The starting design is a 63-residue minibinder that lays its helices across the β-sheet of a stress-response A/B barrel domain-containing protein from Bacillota.

Target sequence: MKHCILAKYTADAYSRRAELLPRVREIFSAAAEIPGVTGAEVFPNCVDRSNRYDVLIVLEMARDALAAYDESAMHHRWKDEFGPLLEQKAIFDFE

Starting design: QRRGEKLTRSEEIESTVDALFAIIRFAAGGPPTESEIENVYAAARAAVDADESGSLRDSDADS

A model of the two together, with the target as the first chain:
């Protein structure tokens, strides 16, 4: 299963997007330590238009690993550090 | 559009739909099925409606 996160920064955080990207990668580098998670990839948006999300995060995991991911330290870190910086988020899970 | 402009609800939904179709097309290597199309629009509306309610702080347990 692919657990996909689309994230859009607030206007203020957007000005720091290049500075923030290494931190997103660092947080999600710990995702493979979660039982049932096999990897994570982080893709910055490359087209600067207002109708774009800024970051795509794709986790590869077993469907039953979602509970462990939700409870994980890295997921709490993601929410705590980036929750205030986002104005839009979308979650999509598919095979 | 310019980066600083606020999107309407319809524009946010379409932006989200376009991003989700790009992901599915890349991963699947082909066009989405009718079921995938319906699920994408439902997910896009849910995401936009959650943001409008301010629920990003409280309801993103599985993000």
């Amino acid at each position: 299963m692919k657990h996909c996160i689309l994230a859009k920064y607030t206007a203020d955080a957007y000005s720091r997007r290049a500075e923030l990207l290494p931190r997103v990668r660092e947080i999600f580098s710990a995702a493979a330590e979660i039982p049932g998670v096999t990897g994570a990839e982080v893709f910055p948006n490359c087209v600067d238009r207002s109708n774009r999300y800024d970051v795509l995060i794709v986790l590869e995991m077993a469907r039953d690993a979602l509970a462990a991911y939700d409870e994980s330290a890295m997921h709490h870190r993601w929410k705590d550090e980036f929750g205030p910086l986002l104005e839009q988020k979308a979650i999509f899970d598919f095979e | 559009q310019r980066r600083g402009e606020k999107l309407t609800r319809s524009e946010e939904i379409e932006s989200t739909v376009d991003a989700l179709f790009a992901i599915i097309r890349f991963a699947a290597g082909g066009p989405p099925t009718e079921s995938e199309i319906e699920n994408v629009y439902a997910a896009a509306r849910a995401a936009v409606d959650a943001d409008e309610s301010g629920s990003l702080r409280d309801s993103d347990a599985d993000s």

Every structure and every change in binding described here is a computed prediction, and none is a measurement.

From the binder's helix 1, A19, L20, I23, I24 and A27 cover a hydrophobic patch formed by target L6, L56, F92 and F94, while S15 and T16 hydrogen-bond to a target loop at N51 and Y53. Helix 2 sets N39, V40 and A43 around target F92 and rests A47 on target A90. In helix 3, D60 forms a salt bridge with target K89. All mutations below are in the binder, and each is compared with the incumbent, the best design up to that point.

Trial 1 makes A27F in helix 1, where the alanine lies against target K2 and F94. The mutation is predicted to boost binding, and the variant becomes the incumbent. The phenylalanine keeps both contacts and also reaches target V58, so the ring probably covers hydrophobic surface that a methyl group leaves open.

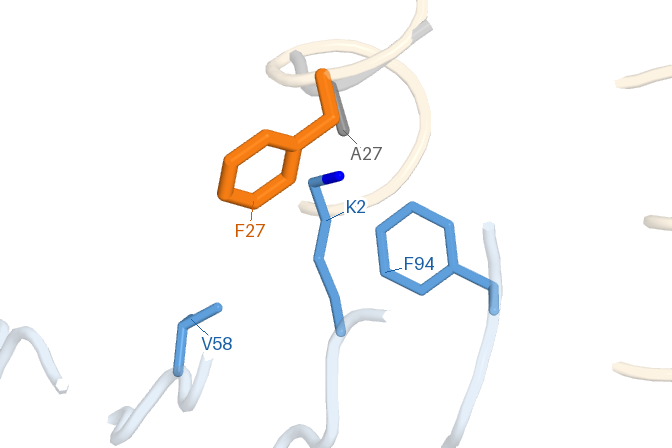
A27F, with the old side chain in gray, the new one in orange, and target K2, V58 and F94 in blue. Each close-up shows one of several predicted models, with close polar atoms joined by dashes; the text follows the consensus of the predictions, so the two can differ.

Trial 2 tests D60H in helix 3, where the incumbent's aspartate has a backbone hydrogen bond to target K79. Predicted binding is essentially unchanged, and the incumbent stays. The histidine only grazes K79, while binder S63 gains a backbone hydrogen bond to target H3, which may offset the loss.

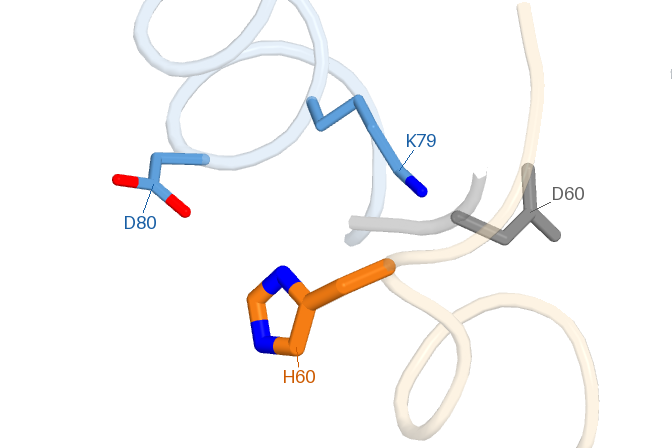
D60H beside target K79 and D80, with the old binder laid onto the new pose.

In trial 3, A43L enlarges a helix 2 residue that sits on target F92. The variant is expected to be a far weaker binder and is dropped. It cannot be placed on the target with confidence, so there are no new contacts to read. A likely explanation is that the helix passes too close to F92 to admit a leucine.

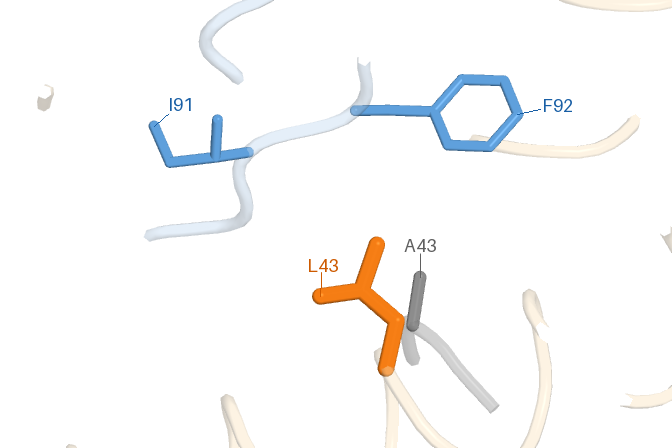
A43L with target I91 and F92.

Trial 4 introduces I23F in helix 1, where the isoleucine contacts target L6, L56 and F94. This design is predicted to bind much worse, and no reliable bound arrangement emerges. Although the surroundings are hydrophobic, they probably lack the space for a rigid aromatic ring.

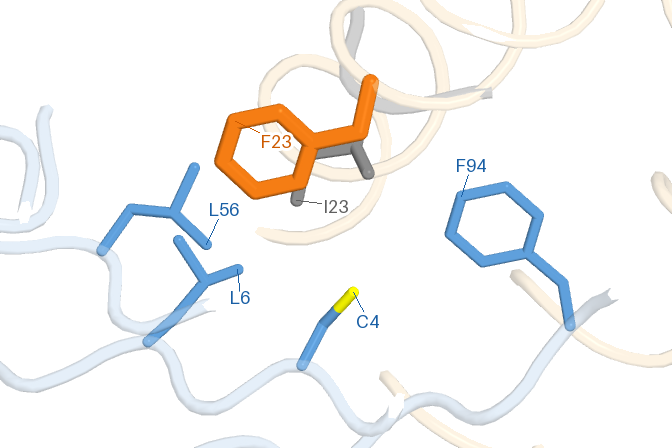
I23F among target C4, L6, L56 and F94.

Trial 5 brings D51A to helix 2, replacing an aspartate that leans on target Q88. The modelled interface improves, and D51A is carried forward with A27F. The alanine still meets Q88; elsewhere, binder F27 adds a contact with target F43, and binder S15 loses its hydrogen bond to the backbone of target N51. Alanine may help because it favors a helix and avoids partly burying a carboxylate that has no charged partner on the target.

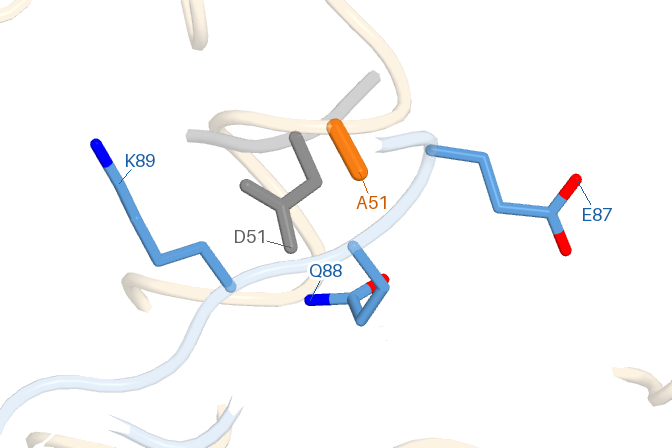
D51A next to target E87, Q88 and K89.

Trial 6 lengthens an acidic side chain with D60E. In this incumbent the aspartate only brushes target D70, H75 and K79. Expected affinity holds level, so the mutation is not kept. The glutamate settles against K79 but forms no salt bridge, and the extra contact seems to be worth little.

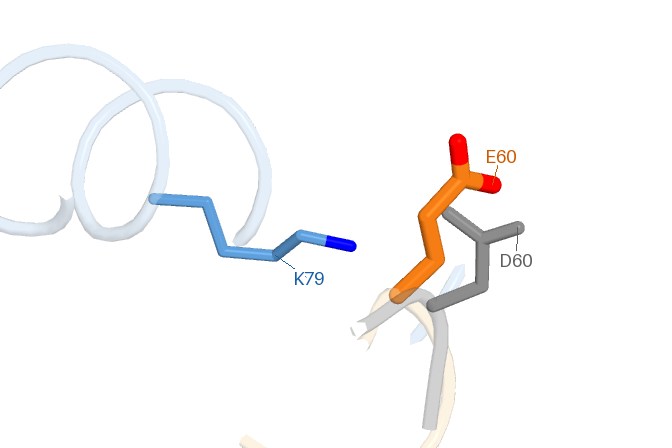
D60E with target K79.

In trial 7, I23A trims the helix 1 isoleucine that lies on target L6, L56 and F94. The variant is predicted to bind better, making I23A/A27F/D51A the incumbent. The alanine makes only faint contact with target C4 and F94, but binder S15 regains its hydrogen bond to target N51, and binder R3 is no longer near the like charge of target K8. Taken with I23F, this suggests a crowded position where a smaller residue lets the whole helix seat better, even as its own contacts dwindle.

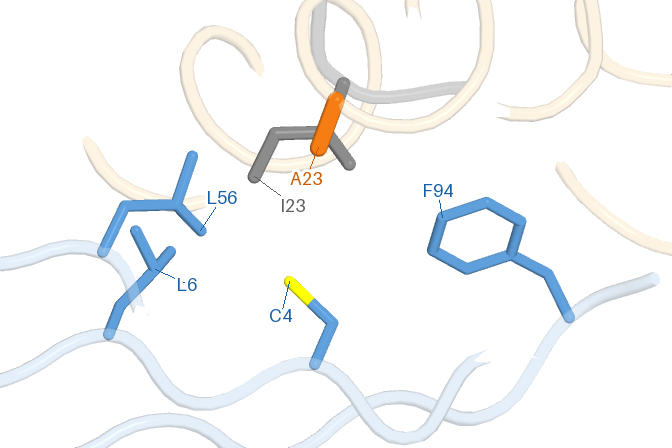
I23A among target C4, L6, L56 and F94.

Trial 8 reverses a charge in the N-terminal loop with R2E, at an arginine that scarcely reaches target S50. The modelled interface is neither better nor worse, and the incumbent stands. The glutamate is just as loosely engaged, which may be why its charge matters little. Farther off, binder A47 gains a backbone hydrogen bond to target Q88 as binder A51 loses contact with that residue.

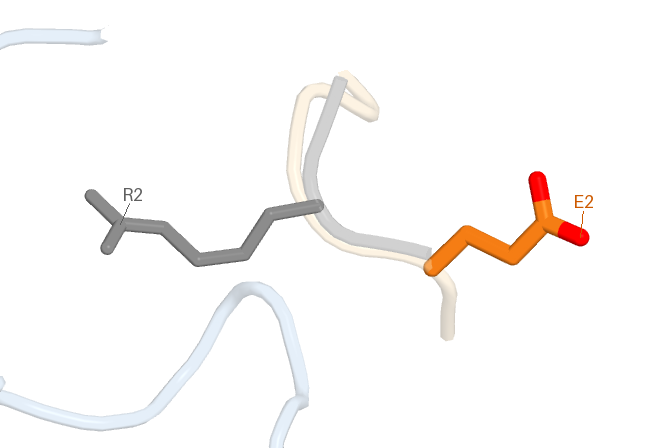
R2E, with the old binder laid onto the new pose and no target residue near enough to draw.

Trial 9 makes D62E in the C-terminal loop, where the aspartate lies near another negative charge, target D70. No real change in binding is predicted, and D62 is retained. The glutamate is clear of D70 and lightly touches target I91, so any repulsion relieved at this end of the chain is probably small.

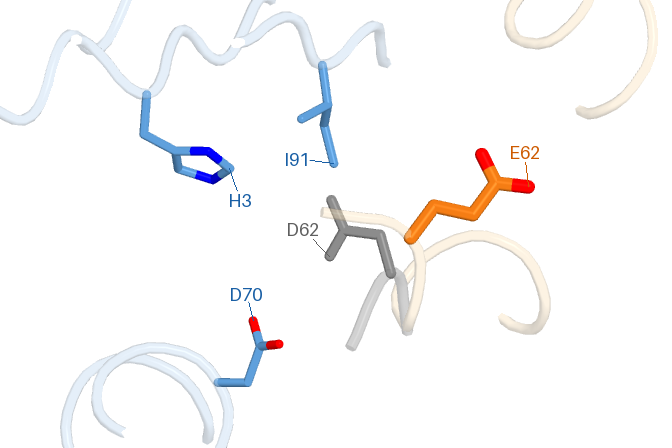
D62E with target H3, D70 and I91.

Trial 10 places R57Y in helix 3, where the arginine skims target G83 and P84. The variant is expected to bind about as well as the incumbent and does not replace it. The tyrosine lies against target G83, P84 and L86 and hydrogen-bonds to the L86 backbone, while binder A47 and S59 gain backbone hydrogen bonds to target Q88 and K79, respectively. However, binder D60 loses its salt bridge with target K89, and binder A51 leaves Q88. The gains and losses plausibly cancel.

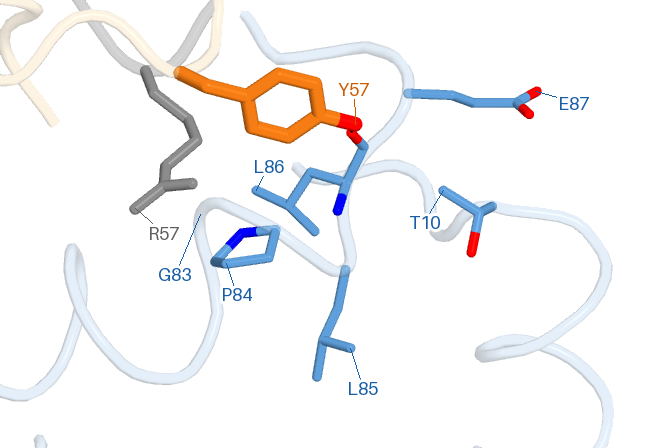
R57Y with target T10, G83, P84, L85, L86 and E87.

In trial 11, R2D puts a short acid in place of the arginine at the fringe of target S50. Predicted affinity stays much the same, and the mutation is set aside. The aspartate makes a backbone hydrogen bond to S50, but binder R3 again approaches the positive charge of target K8, perhaps undoing any benefit.

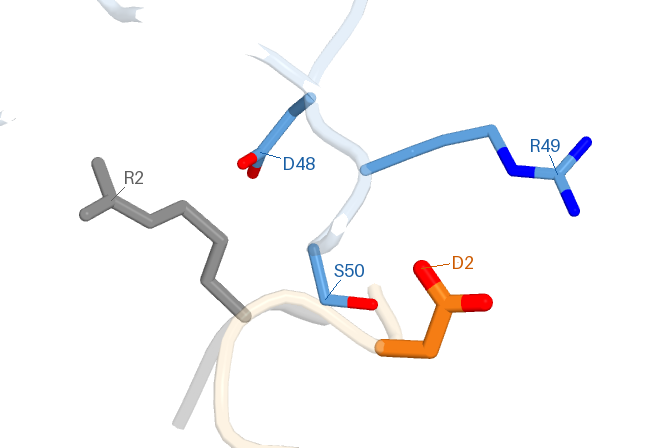
R2D near target D48, R49 and S50, with the old binder laid onto the new pose.

Trial 12 removes a charge with D60N, at an aspartate that in the current incumbent rests on target K89 and forms a salt bridge with it. Computed binding is comparable, leaving the incumbent in place. The asparagine hydrogen-bonds to K89 and contacts target K79, so a neutral polar group appears able to stand in for the ion pair.

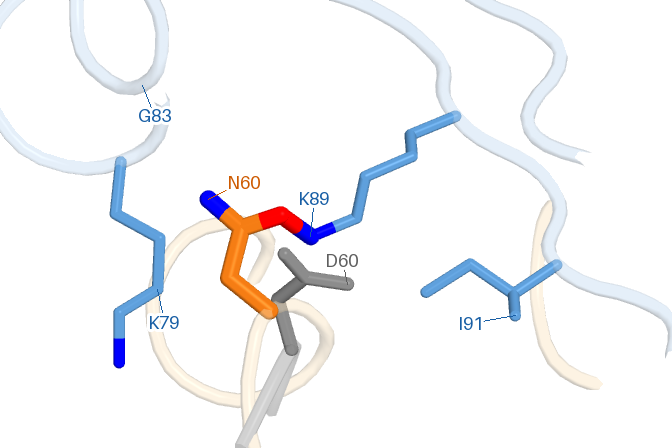
D60N with target K79, G83, K89 and I91.

Trial 13 swaps one basic residue for another with R2K, at the arginine that just reaches target S50. The mutation is predicted to be neutral for binding and is not adopted. The lysine is equally marginal, and binder L56 loses its contacts with target Q88 and K89. With acids and bases faring alike, position 2 probably contributes little.

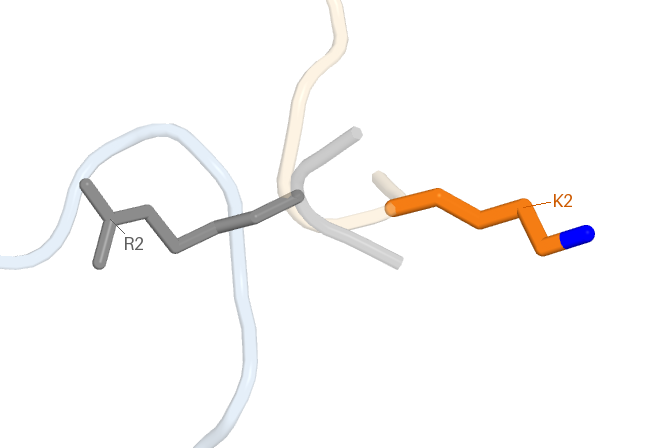
R2K, with the old binder laid onto the new pose and no target residue within drawing distance.

Trial 14 tests R3Y on the neighboring loop arginine, which has no consistent contact with the target in the incumbent. The modelled interface comes out about even, so R3 remains. The tyrosine finds target A11, and target Q88 again trades its contact with binder A51 for a backbone hydrogen bond with binder A47. A small contact made from a presumably mobile tail may add little.

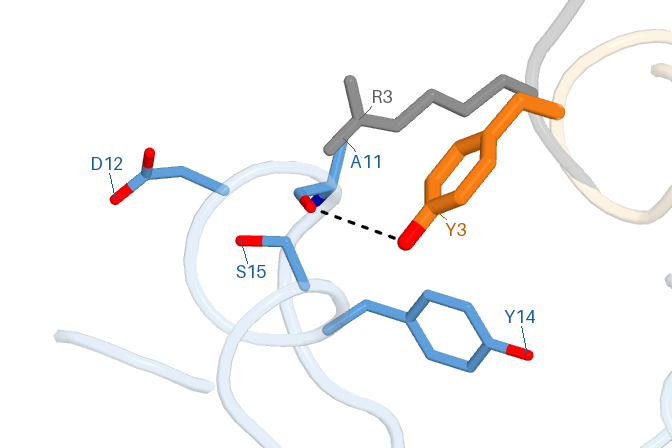
R3Y with target A11, D12, Y14 and S15.

In trial 15, V40W replaces a helix 2 valine that rests on target F92. The mutation is expected to reduce affinity sharply and is discarded. No trustworthy complex is obtained. As with A43L, the likely cause is too much bulk where the binder's helices close around F92.

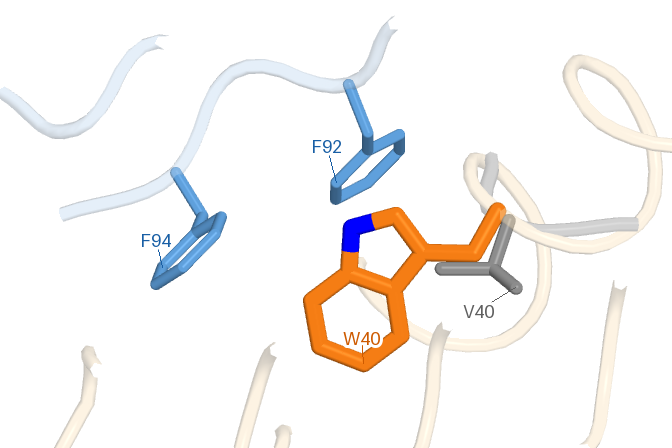
V40W with target F92 and F94, the variant laid onto the earlier design's pose.

Trial 16 makes A47R farther along helix 2, where the alanine sits on target A90. The modelled interface deteriorates severely, and the alanine stays. The arginine touches target A90 and I91, binder A23 gains a contact with target L56, and binder A51 loses its contact with target Q88. These shifts do not explain so large a drop, though confining a long, charged side chain against a nonpolar stretch of strand may be costly.

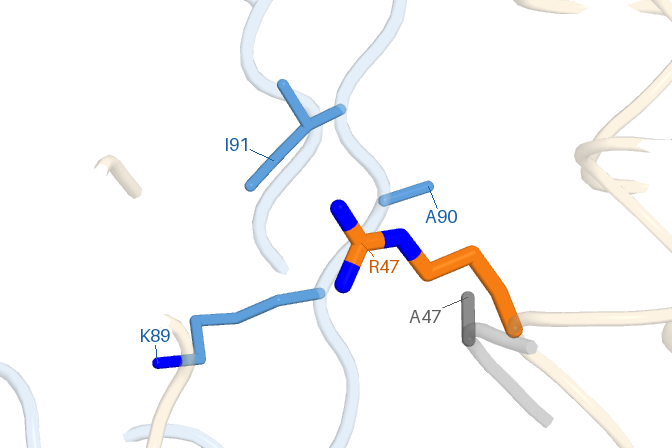
A47R against target K89, A90 and I91.

Trial 17 applies V40A to the valine on target F92. The variant is predicted to bind about equally well, and the incumbent is unchanged. The alanine still reaches F92, while binder S15 loses its hydrogen bond to target N51 and binder R3 sits near target K8 again. Set beside V40W, this suggests that position 40 can spare some volume but cannot take a much larger residue.

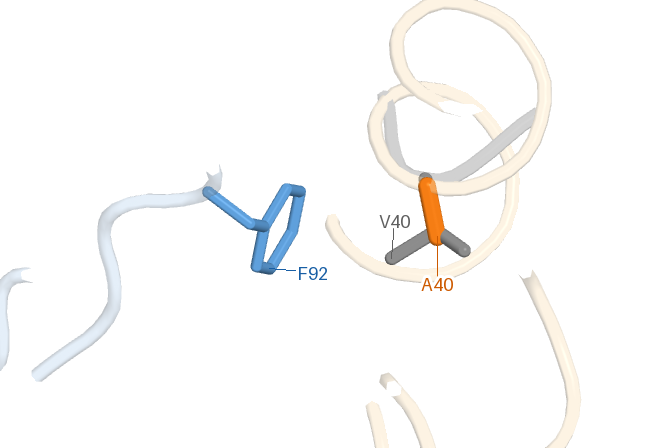
V40A with target F92.

The best design overall is I23A/A27F/D51A, which is expected to be a much stronger binder than the starting design and has a confidently modelled interface.

Final design: QRRGEKLTRSEEIESTVDALFAAIRFFAGGPPTESEIENVYAAARAAVDAAESGSLRDSDADS

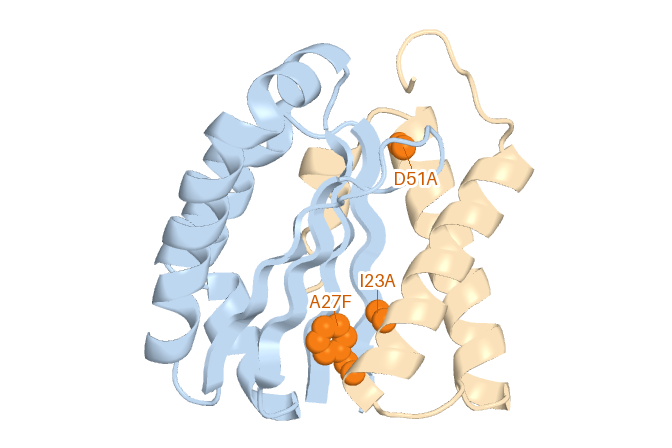
The whole final complex, with the target in pale blue, the binder in pale orange, and the side chains of I23A/A27F/D51A as orange spheres.

The predictions favor a binder that fits closely over the target's hydrophobic sheet. Binder L20, I24, N39, V40 and A43 surround target F92, binder A19 and L20 cover target L6, and binder I24 and A28 meet target F94. An aromatic ring suits binder position 27, where it reaches target K2, F43, V58 and F94. Alanine is the preferred residue among those tried at binder positions 23, 43, 47 and 51, and either valine or alanine serves at 40. Around this core, binder S15 and T16 hydrogen-bond to target N51 and Y53, and binder L56 lies along target E87, Q88 and K89, although no trial tests these three positions.

The changes to avoid, according to the predictions, are bulky side chains at binder positions 23, 40 and 43 and a long, charged one at 47. The substitutions tried at positions 2, 3, 57, 60 and 62 leave predicted binding about level, even when they add hydrogen bonds or remove a salt bridge. Matching side-chain size to the space over the sheet appears to matter more than adding contacts at the rim.